# Recognition of a Mycobacterium riyadhense transposase by a minibinder

The surface covered by the binder was a patch of nonpolar side chains on helices and strands, bordered by arginines and lysine and by an exposed strand edge. It belonged to a probable transposase IS891/IS1136/IS1341 domain-containing protein from Mycobacterium riyadhense, possibly a single domain of it. All structures and outcomes here were computed, and none was confirmed by experiment.

Target sequence: MRTLATVATIDPVTGVETVVEYENPAPLKATLLARRRASRELSRRIPGAHGHRAAKAKLTGLDRRRVHLRREAAHQLTTQLAPRALMRIQIGRRLLFLE

Starting binder sequence: MSKKEKKLKKMQKLVLSLIAEADIDDDDDDDEQEKKVDKVVKKIKKLAKKQGFKLKVKEIKPQ

Backbone model:
Amino acid sequence: MRTLATVATIDPVTGVETVVEYENPAPLKATLLARRRASRELSRRIPGAHGHRAAKAKLTGLDRRRVHLRREAAHQLTTQLAPRALMRIQIGRRLLFLE
Amino acid sequence: MSKKEKKLKKMQKLVLSLIAEADIDDDDDDDEQEKKVDKVVKKIKKLAKKQGFKLKVKEIKPQ
């Protein structure tokens, strides 16, 4: 289990809640790994050297994909959670209450 | 949908985006994860203040 956060929305009158455990989706995890590798490859090349422009372009493309996949992940979480007056978030060693 | 419901839905979407946009990875060690969690919490704090939502933050003690 690789839960990074637990998110709940709660109706303060009825106590009804929707709970979702968030983890990075598999495509996002793969993109983050590829980005880490691309960043290391770019750092090995001096600007102007052979392959630097291609390495930078690859990193830029992976960053665009990362942004897209993060937006999709947020959208999926939003569709799974009913909009209620209270929101409880457990992330790392923090517990957040938002109202 | 009322104005209050639209504002709540937008706020929740923004909070979920902040969580999804965190660079928290399964391979991060505990110190690195804590730093990234602190960044996300700070961003959520700023967002809640700006949008007029109350935010309470507590630390969970491990067993």
């Amino acid at each position: 289990m690789r839960t990074l956060a637990t998110v709940a929305t709660i109706d303060p009158v009825t106590g009804v809640e929707t709970v979702v455990e968030y983890e990075n989706p598999a495509p996002l995890k793969a993109t983050l790994l590829a980005r880490r590798r691309a960043s290391r490859e770019l750092s090995r090349r001096i600007p102007g050297a052979h392959g630097h422009r291609a390495a930078k372009a690859k990193l830029t493309g992976l960053d665009r994909r990362r942004v897209h996949l993060r937006r999709e992940a947020a959208h999926q979480l939003t569709t799974q959670l009913a909009p209620r007056a209270l929101m409880r978030i457990q992330i790392g060693r923090r517990l957040l209450f938002l109202e | 949908m009322s104005k209050k419901e639209k504002k709540l839905k937008k706020m929740q979407k923004l909070v979920l985006s902040l969580i999804a946009e965190a660079d928290i990875d399964d391979d991060d060690d505990d110190d690195e994860q804590e730093k990234k969690v602190d960044k996300v919490v700070k961003k959520i704090k700023k967002l809640a203040k700006k949008q007029g939502f109350k935010l309470k933050v507590k630390e969970i003690k491990p067993q």

The 63-residue binder met this surface with two helices, the acidic loop between them, and a strand paired with the target's. Each trial mutated the current lead, initially the starting design, and was compared with it.

1. According to the structural model, Glu59→Asp with Ile60→Tyr decreased binding. At the end of the binder's strand, Asp59 formed a salt bridge with target Arg94, which glutamate had only grazed. Tyr60 kept the isoleucine's contacts with target Gln90, Arg93 and Leu95. These local contacts did not explain the decline.

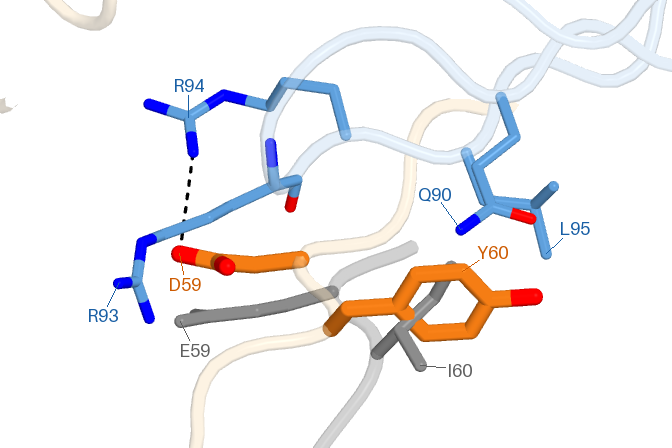
Glu59→Asp and Ile60→Tyr beside target Gln90, Arg93, Arg94 and Leu95, with old side chains gray, new ones orange and target residues blue. Here and below, any dashes link polar atoms that lie close in one sampled model; the text goes by what most predictions agree on, which may be fewer bonds.

2. Glu59→Met on its own pushed predicted binding downward. Methionine lay against target Arg94, while binder Lys54 lost its packing with target Glu99. Removing a negative charge near two target arginines may have cost something, although charge alone could not account for trial 1.

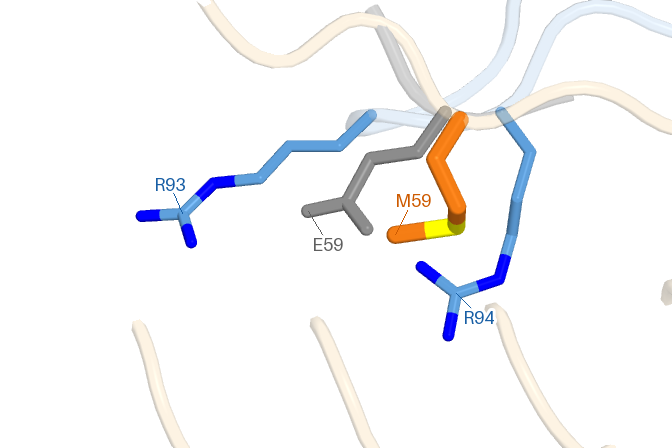
Glu59→Met beside target Arg93 and Arg94.

3. Against the target, the Asp25→Asn variant was predicted to perform worse than the current lead. The loop aspartate had formed a salt bridge with target Arg36, which the neutral amide hardly reached. Binder Ile24 also lost its backbone hydrogen bond to target Asn24, suggesting a wider disturbance of the loop.

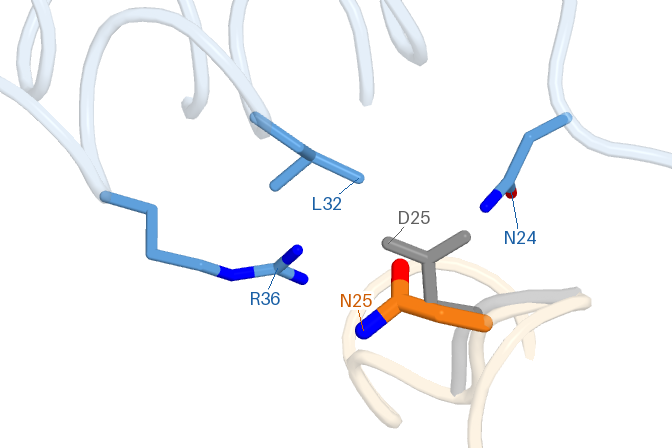
Asp25→Asn near target Asn24, Leu32 and Arg36.

4. In the model, Leu8→Ile with Ala20→Leu weakened binding. Both lay in the first helix, where position 8 shifted from target Arg84 to Pro83. Ala20 had nestled against target Tyr22, Ala73 and Ala74, whereas leucine met Arg70 and Ala74. Binder Leu16 and Ile19 lost nonpolar contacts, as though the helix had been displaced.

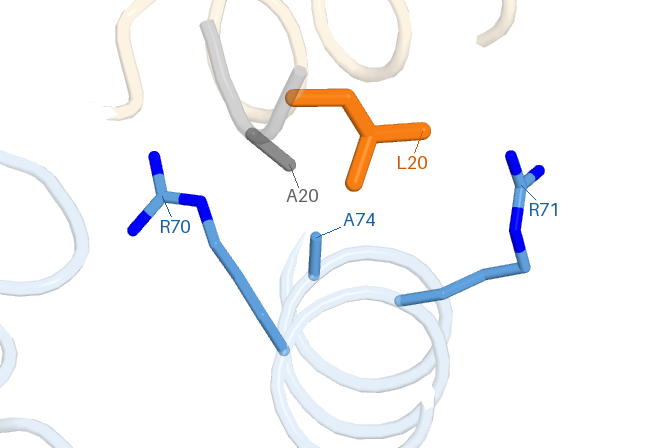
Ala20→Leu near target Arg70, Arg71 and Ala74, with the old binder superimposed on the new pose.

5. Together, Ala22→Val, Val41→Phe and Ile60→Arg lowered computed binding. Val22 reached target Ile91 from the first helix, and Phe41 in the second retained target Arg94 and Leu96 as partners. Arg60 kept its backbone hydrogen bond to target Arg93 but gave up the packing with Gln90, Arg93 and Leu95. That loss was a plausible contributor, though it was not isolated.

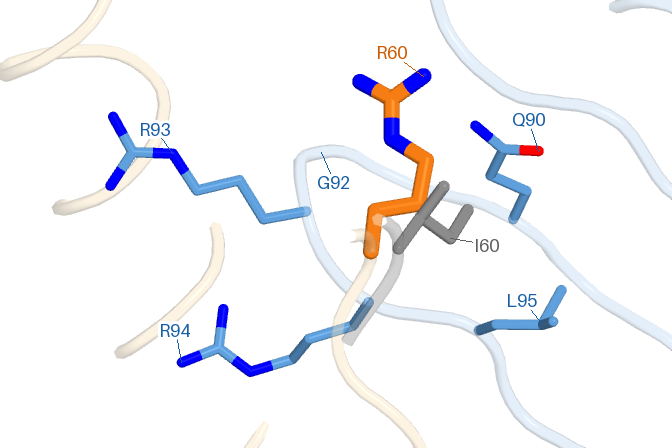
Ile60→Arg beside target Gln90, Gly92, Arg93, Arg94 and Leu95.

6. The variant carrying Ile19→Trp and Asp26→Tyr was predicted to perform far worse than the current lead. The bulky indole traded target Ile89 for Leu4, Ala5, Tyr22 and Ile91. In the loop, Tyr26 touched target Met1 and Arg2 in place of a salt bridge with Lys29. Binder Leu8, Gln12 and Leu16 each lost a contact, so the new bulk may have unseated the first helix.

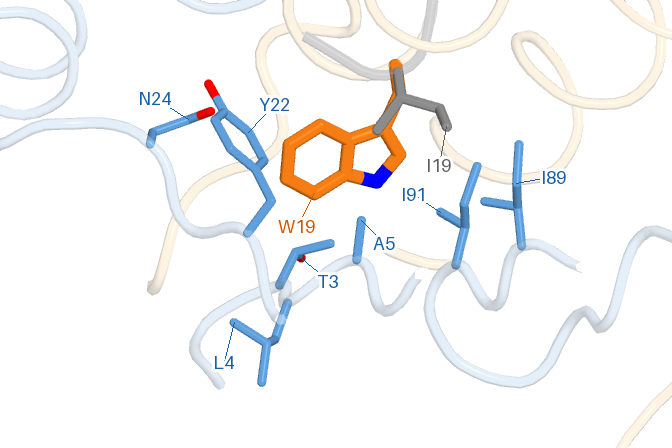
Ile19→Trp among target Leu4, Ala5, Tyr22, Ile89 and Ile91.

7. According to the model, Asp38→Asn with Lys54→Arg decreased binding. The second helix's salt bridge to target Arg94 became a neutral hydrogen bond, probably a poorer match for that charged side chain. On the strand, Arg54 preserved the backbone pairing with target Glu99 but not the packing against it.

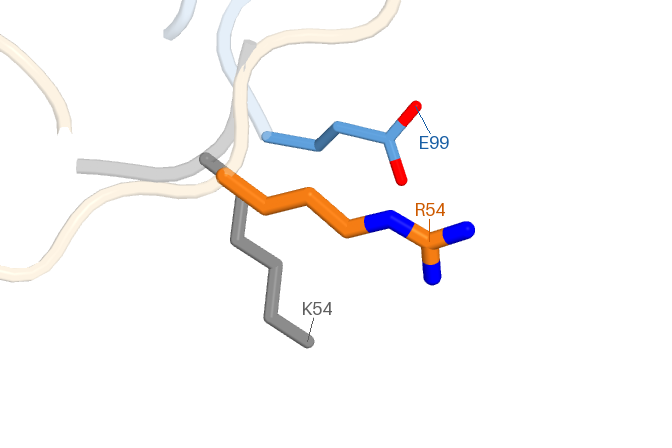
Lys54→Arg opposite target Glu99.

8. The combination of Asp38→Ser, Lys56→Val and Glu59→Lys drove predicted binding down. Val56 kept the backbone bond to target Phe97 and added side-chain contact with it. However, Ser38 forfeited the salt bridge to target Arg94, and Lys59 placed a positive charge beside that arginine. As in trial 7, a less acidic environment for Arg94 was a likely liability.

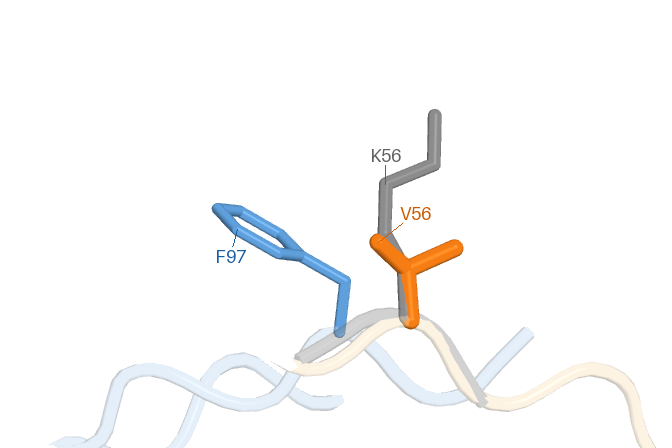
Lys56→Val opposite target Phe97.

9. With Met11→Val and Ala20→Ser in the first helix, the binder fared worse in the prediction than the current lead. The shorter valine scarcely reached target Leu98, on which methionine had rested. Ser20 hydrogen-bonded to target Arg70 but left Tyr22, Ala73 and Ala74. Both mutations gave up nonpolar contact, and either could have been responsible.

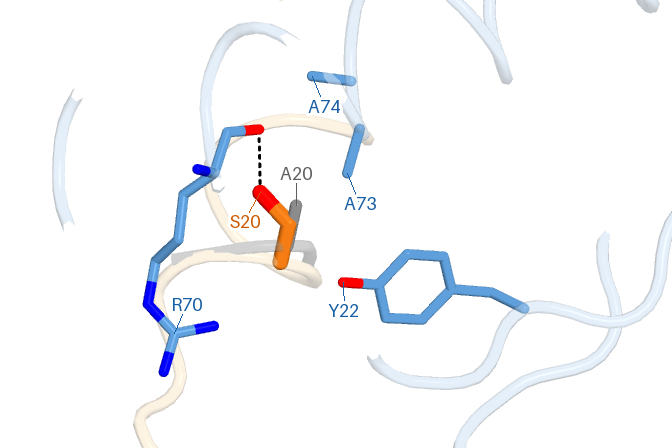
Ala20→Ser near target Tyr22, Arg70, Ala73 and Ala74.

10. The model indicated weaker binding for Ala22→Arg, Asp25→Gly and Asp26→Glu together. Arg22 bonded to the backbone of target Leu4 and lay against Ile91. Yet the loop's salt bridges to target Arg36, Lys29 and Arg70, made by binder positions 25, 26 and 23, all disappeared. Glu26 found no lasting partner, perhaps because the neighboring glycine loosened the loop.

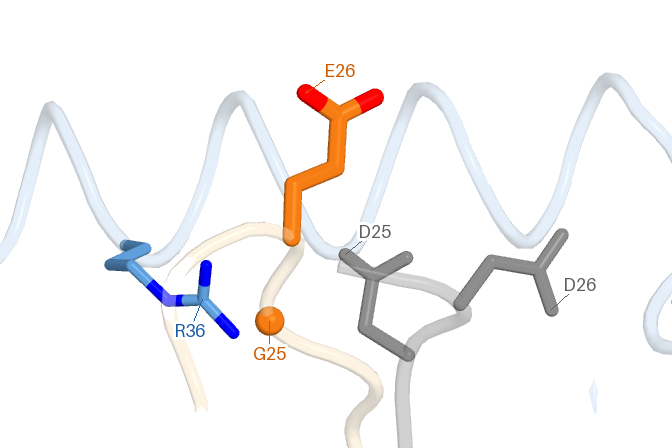
Asp25→Gly and Asp26→Glu with target Arg36, the old binder being superimposed on the new pose.

11. Ala20→Asn pushed predicted binding sharply downward. Asparagine made hydrogen bonds to target Tyr22 and Arg70 and still touched Ala74, but lost the alanine's packing with Tyr22 and Ala73. Leucine and serine had also appeared here in weaker variants, suggesting that the site suited a small nonpolar group and that hydrogen bonds were no substitute.

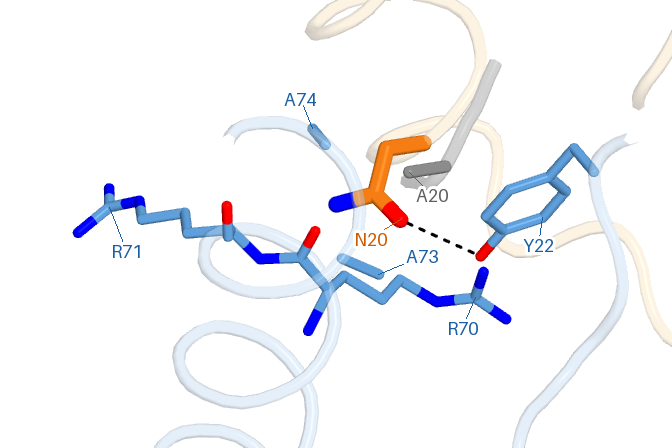
Ala20→Asn among target Tyr22, Arg70, Arg71, Ala73 and Ala74.

12. Against the target, the variant with Leu16→Phe, Glu21→Leu and Ile60→Val was computed to fall below the current lead. In the first helix, Phe16 met the same target residues as leucine (Val7, Leu77, Thr78, Leu81 and Met87), and Leu21 stayed against target Arg70, though without a complementary charge. Val60 kept its backbone bond and its contact with target Leu95 but lost packing with Gln90 and Arg93. The shares of the three could not be separated.

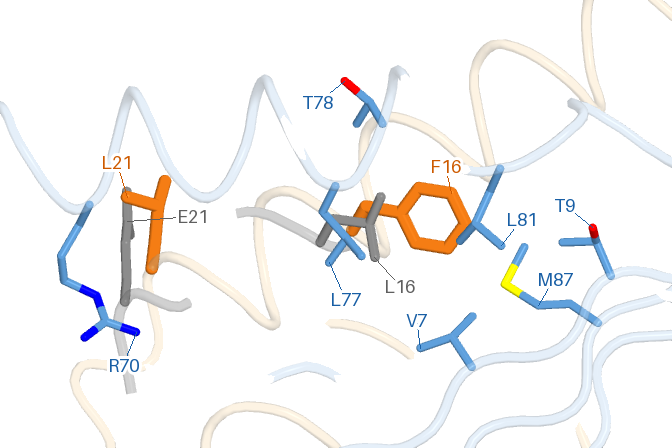
Leu16→Phe and Glu21→Leu near target Val7, Arg70, Leu77, Thr78, Leu81 and Met87.

13. According to the structural model, Leu55→Glu with Lys56→Thr increased binding, and this variant became the current lead. Glu55 largely gave up the leucine's contacts with target Leu96 and Leu98. Thr56, a residue well suited to strands, kept the backbone bond to target Phe97. The gain may have arisen in the first helix, where binder Lys9 now bonded to the backbone of target Thr78 and Leu81, and binder Glu5 met target Pro83.

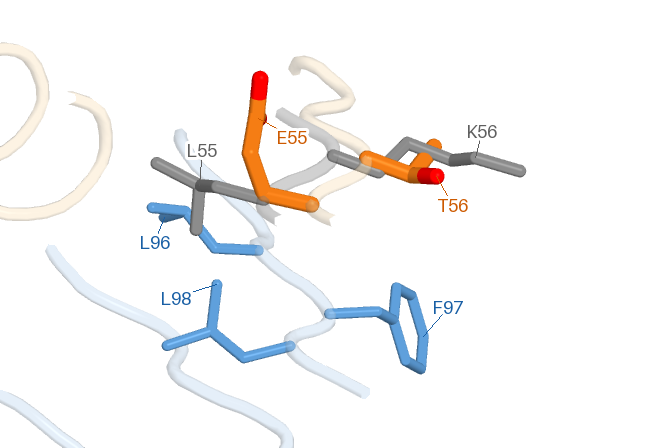
Leu55→Glu and Lys56→Thr beside target Leu96, Phe97 and Leu98.

14. Lys54→Phe left predicted binding essentially where it was, and the current lead stood. Both residues paired with target Glu99 through the backbone, which probably made the side chain of little consequence here.

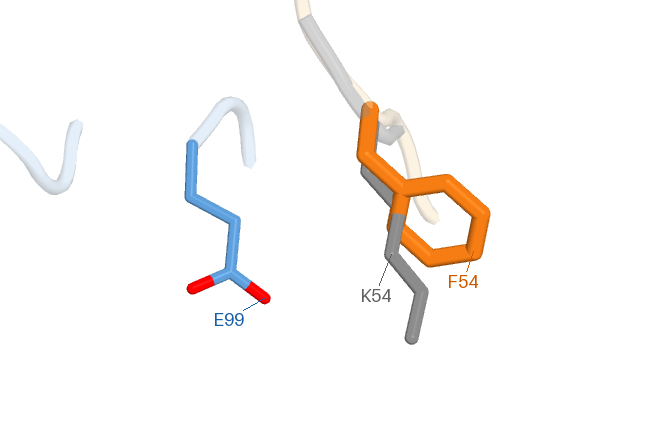
Lys54→Phe opposite target Glu99.

15. The variant combining Ser17→Leu, Ile24→Leu and Asp26→Glu outperformed the current lead in the prediction and replaced it. Leu17 extended the first helix's footprint onto target Arg71 and Ala74, where serine had made only slight contact. Leu24 kept target Leu4 and the backbone bond to Asn24 while releasing Ile91. Unlike in trial 10, Glu26 held the salt bridge to target Lys29, and it also engaged Arg2. These additions may have outweighed the loss of binder Asp25's bridge to target Arg36, though no mutation was tested singly.

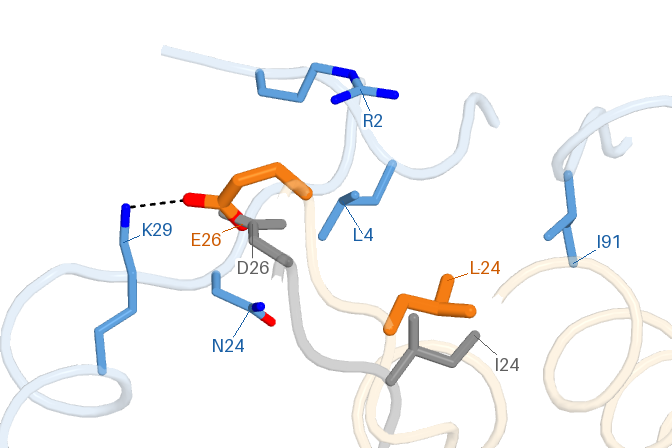
Ile24→Leu and Asp26→Glu near target Arg2, Leu4, Asn24, Lys29 and Ile91.

16. In the model, Glu34→Asp left binding about the same and was not carried forward. By this stage, the second-helix glutamate formed a salt bridge with target Arg93, and aspartate did likewise. The flexible arginine apparently accommodated either length of acid.

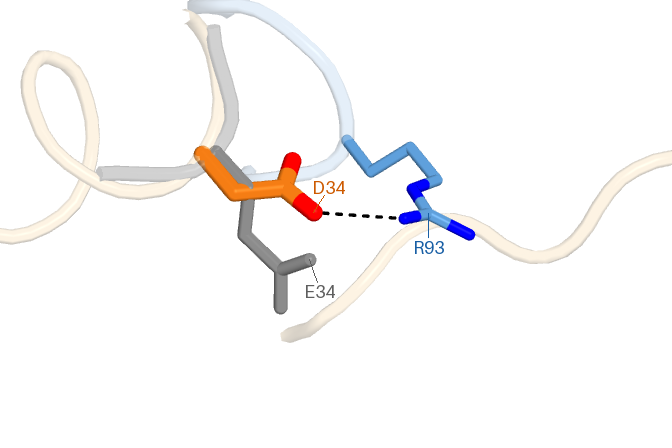
Glu34→Asp beside target Arg93.

17. Glu55→Ser pushed predicted binding upward, and the variant became the current lead. The strand glutamate had come to rest on target Leu98, whereas serine only brushed Phe97 and Leu98, and binder Ile44 now reached Leu98. The small neutral residue may have removed a charge from a nonpolar patch and made room for the second helix.

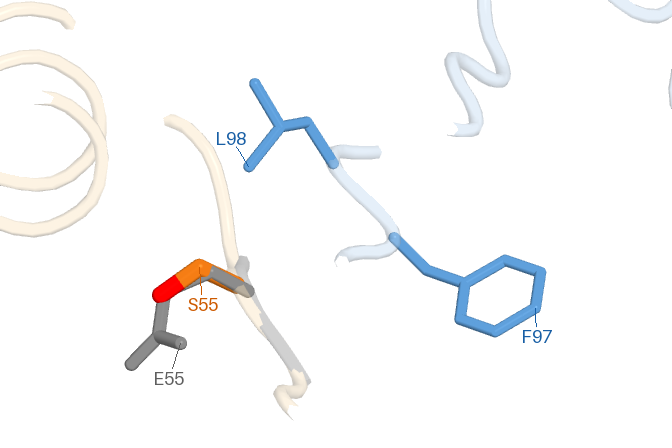
Glu55→Ser beside target Phe97 and Leu98.

18. Against the target, the variant with Gln33→Asn, Lys54→Asn and Lys58→Pro was predicted to perform worse than the current lead. Asn33 in the second helix lost a marginal contact with target Gly92, and Asn54 kept the backbone pairing with target Glu99. Pro58 touched target Leu95 and Phe97 but lost the backbone bond to Leu95, as expected of a residue without an amide hydrogen. Binder Ile60's bond to target Arg93 also vanished, pointing to a frayed strand as the likely cause.

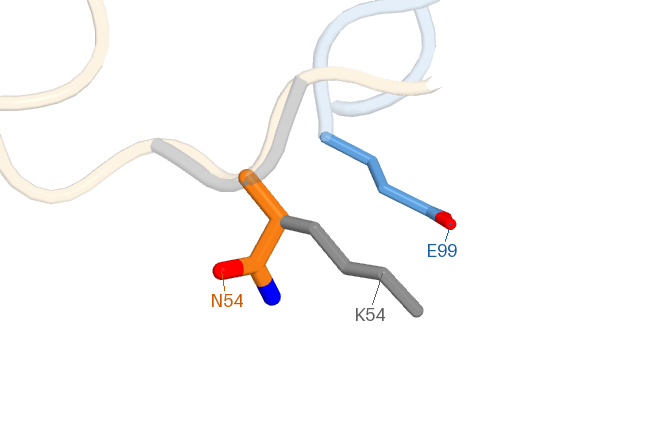
Lys54→Asn opposite target Glu99.

The best design was the lead from trial 17, carrying Ser17→Leu, Ile24→Leu, Asp26→Glu, Leu55→Ser and Lys56→Thr relative to the start. It was predicted to bind far better than the starting design, and its interface was modelled with confidence.

Final binder sequence: MSKKEKKLKKMQKLVLLLIAEADLDEDDDDDEQEKKVDKVVKKIKKLAKKQGFKSTVKEIKPQ

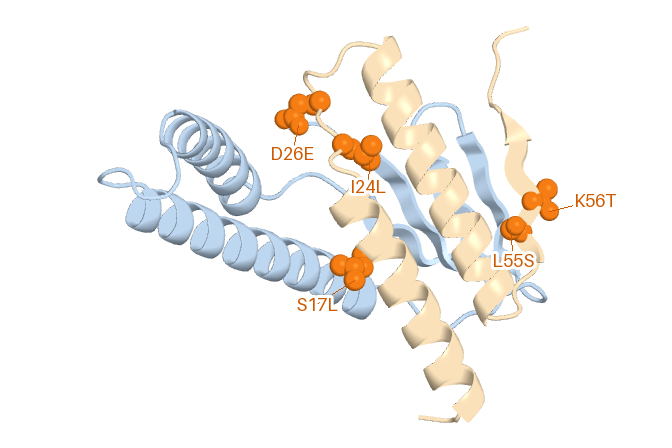
The final complex, with the target pale blue, the binder pale orange and the side chains that differ from the start shown as orange spheres.

For this target, the predictions favored a first helix with aliphatic residues at binder positions 15, 16, 17 and 19, covering the target surface around Val7, Ala74, Leu77, Met87 and Ile91. They favored alanine at position 20, against target Tyr22, with binder Lys9 and Gln12 bonding to the target backbone. In the preferred design, acids at binder positions 23, 26, 34 and 38 answered target Arg70, Lys29 and Arg94, while binder Val37, Val41 and Ile44 covered target Ile91, Leu96 and Leu98.

Along the strand, the predictions favored unbroken backbone pairing at binder positions 54, 56, 58 and 60, with serine at 55, isoleucine at 60 and latitude at 54. They argued most directly against asparagine at 20 or 25 and methionine at 59. On the weaker evidence of combined mutations, they also disfavored tryptophan at 19, proline at 58, and removing an acid or adding a base beside target Arg94.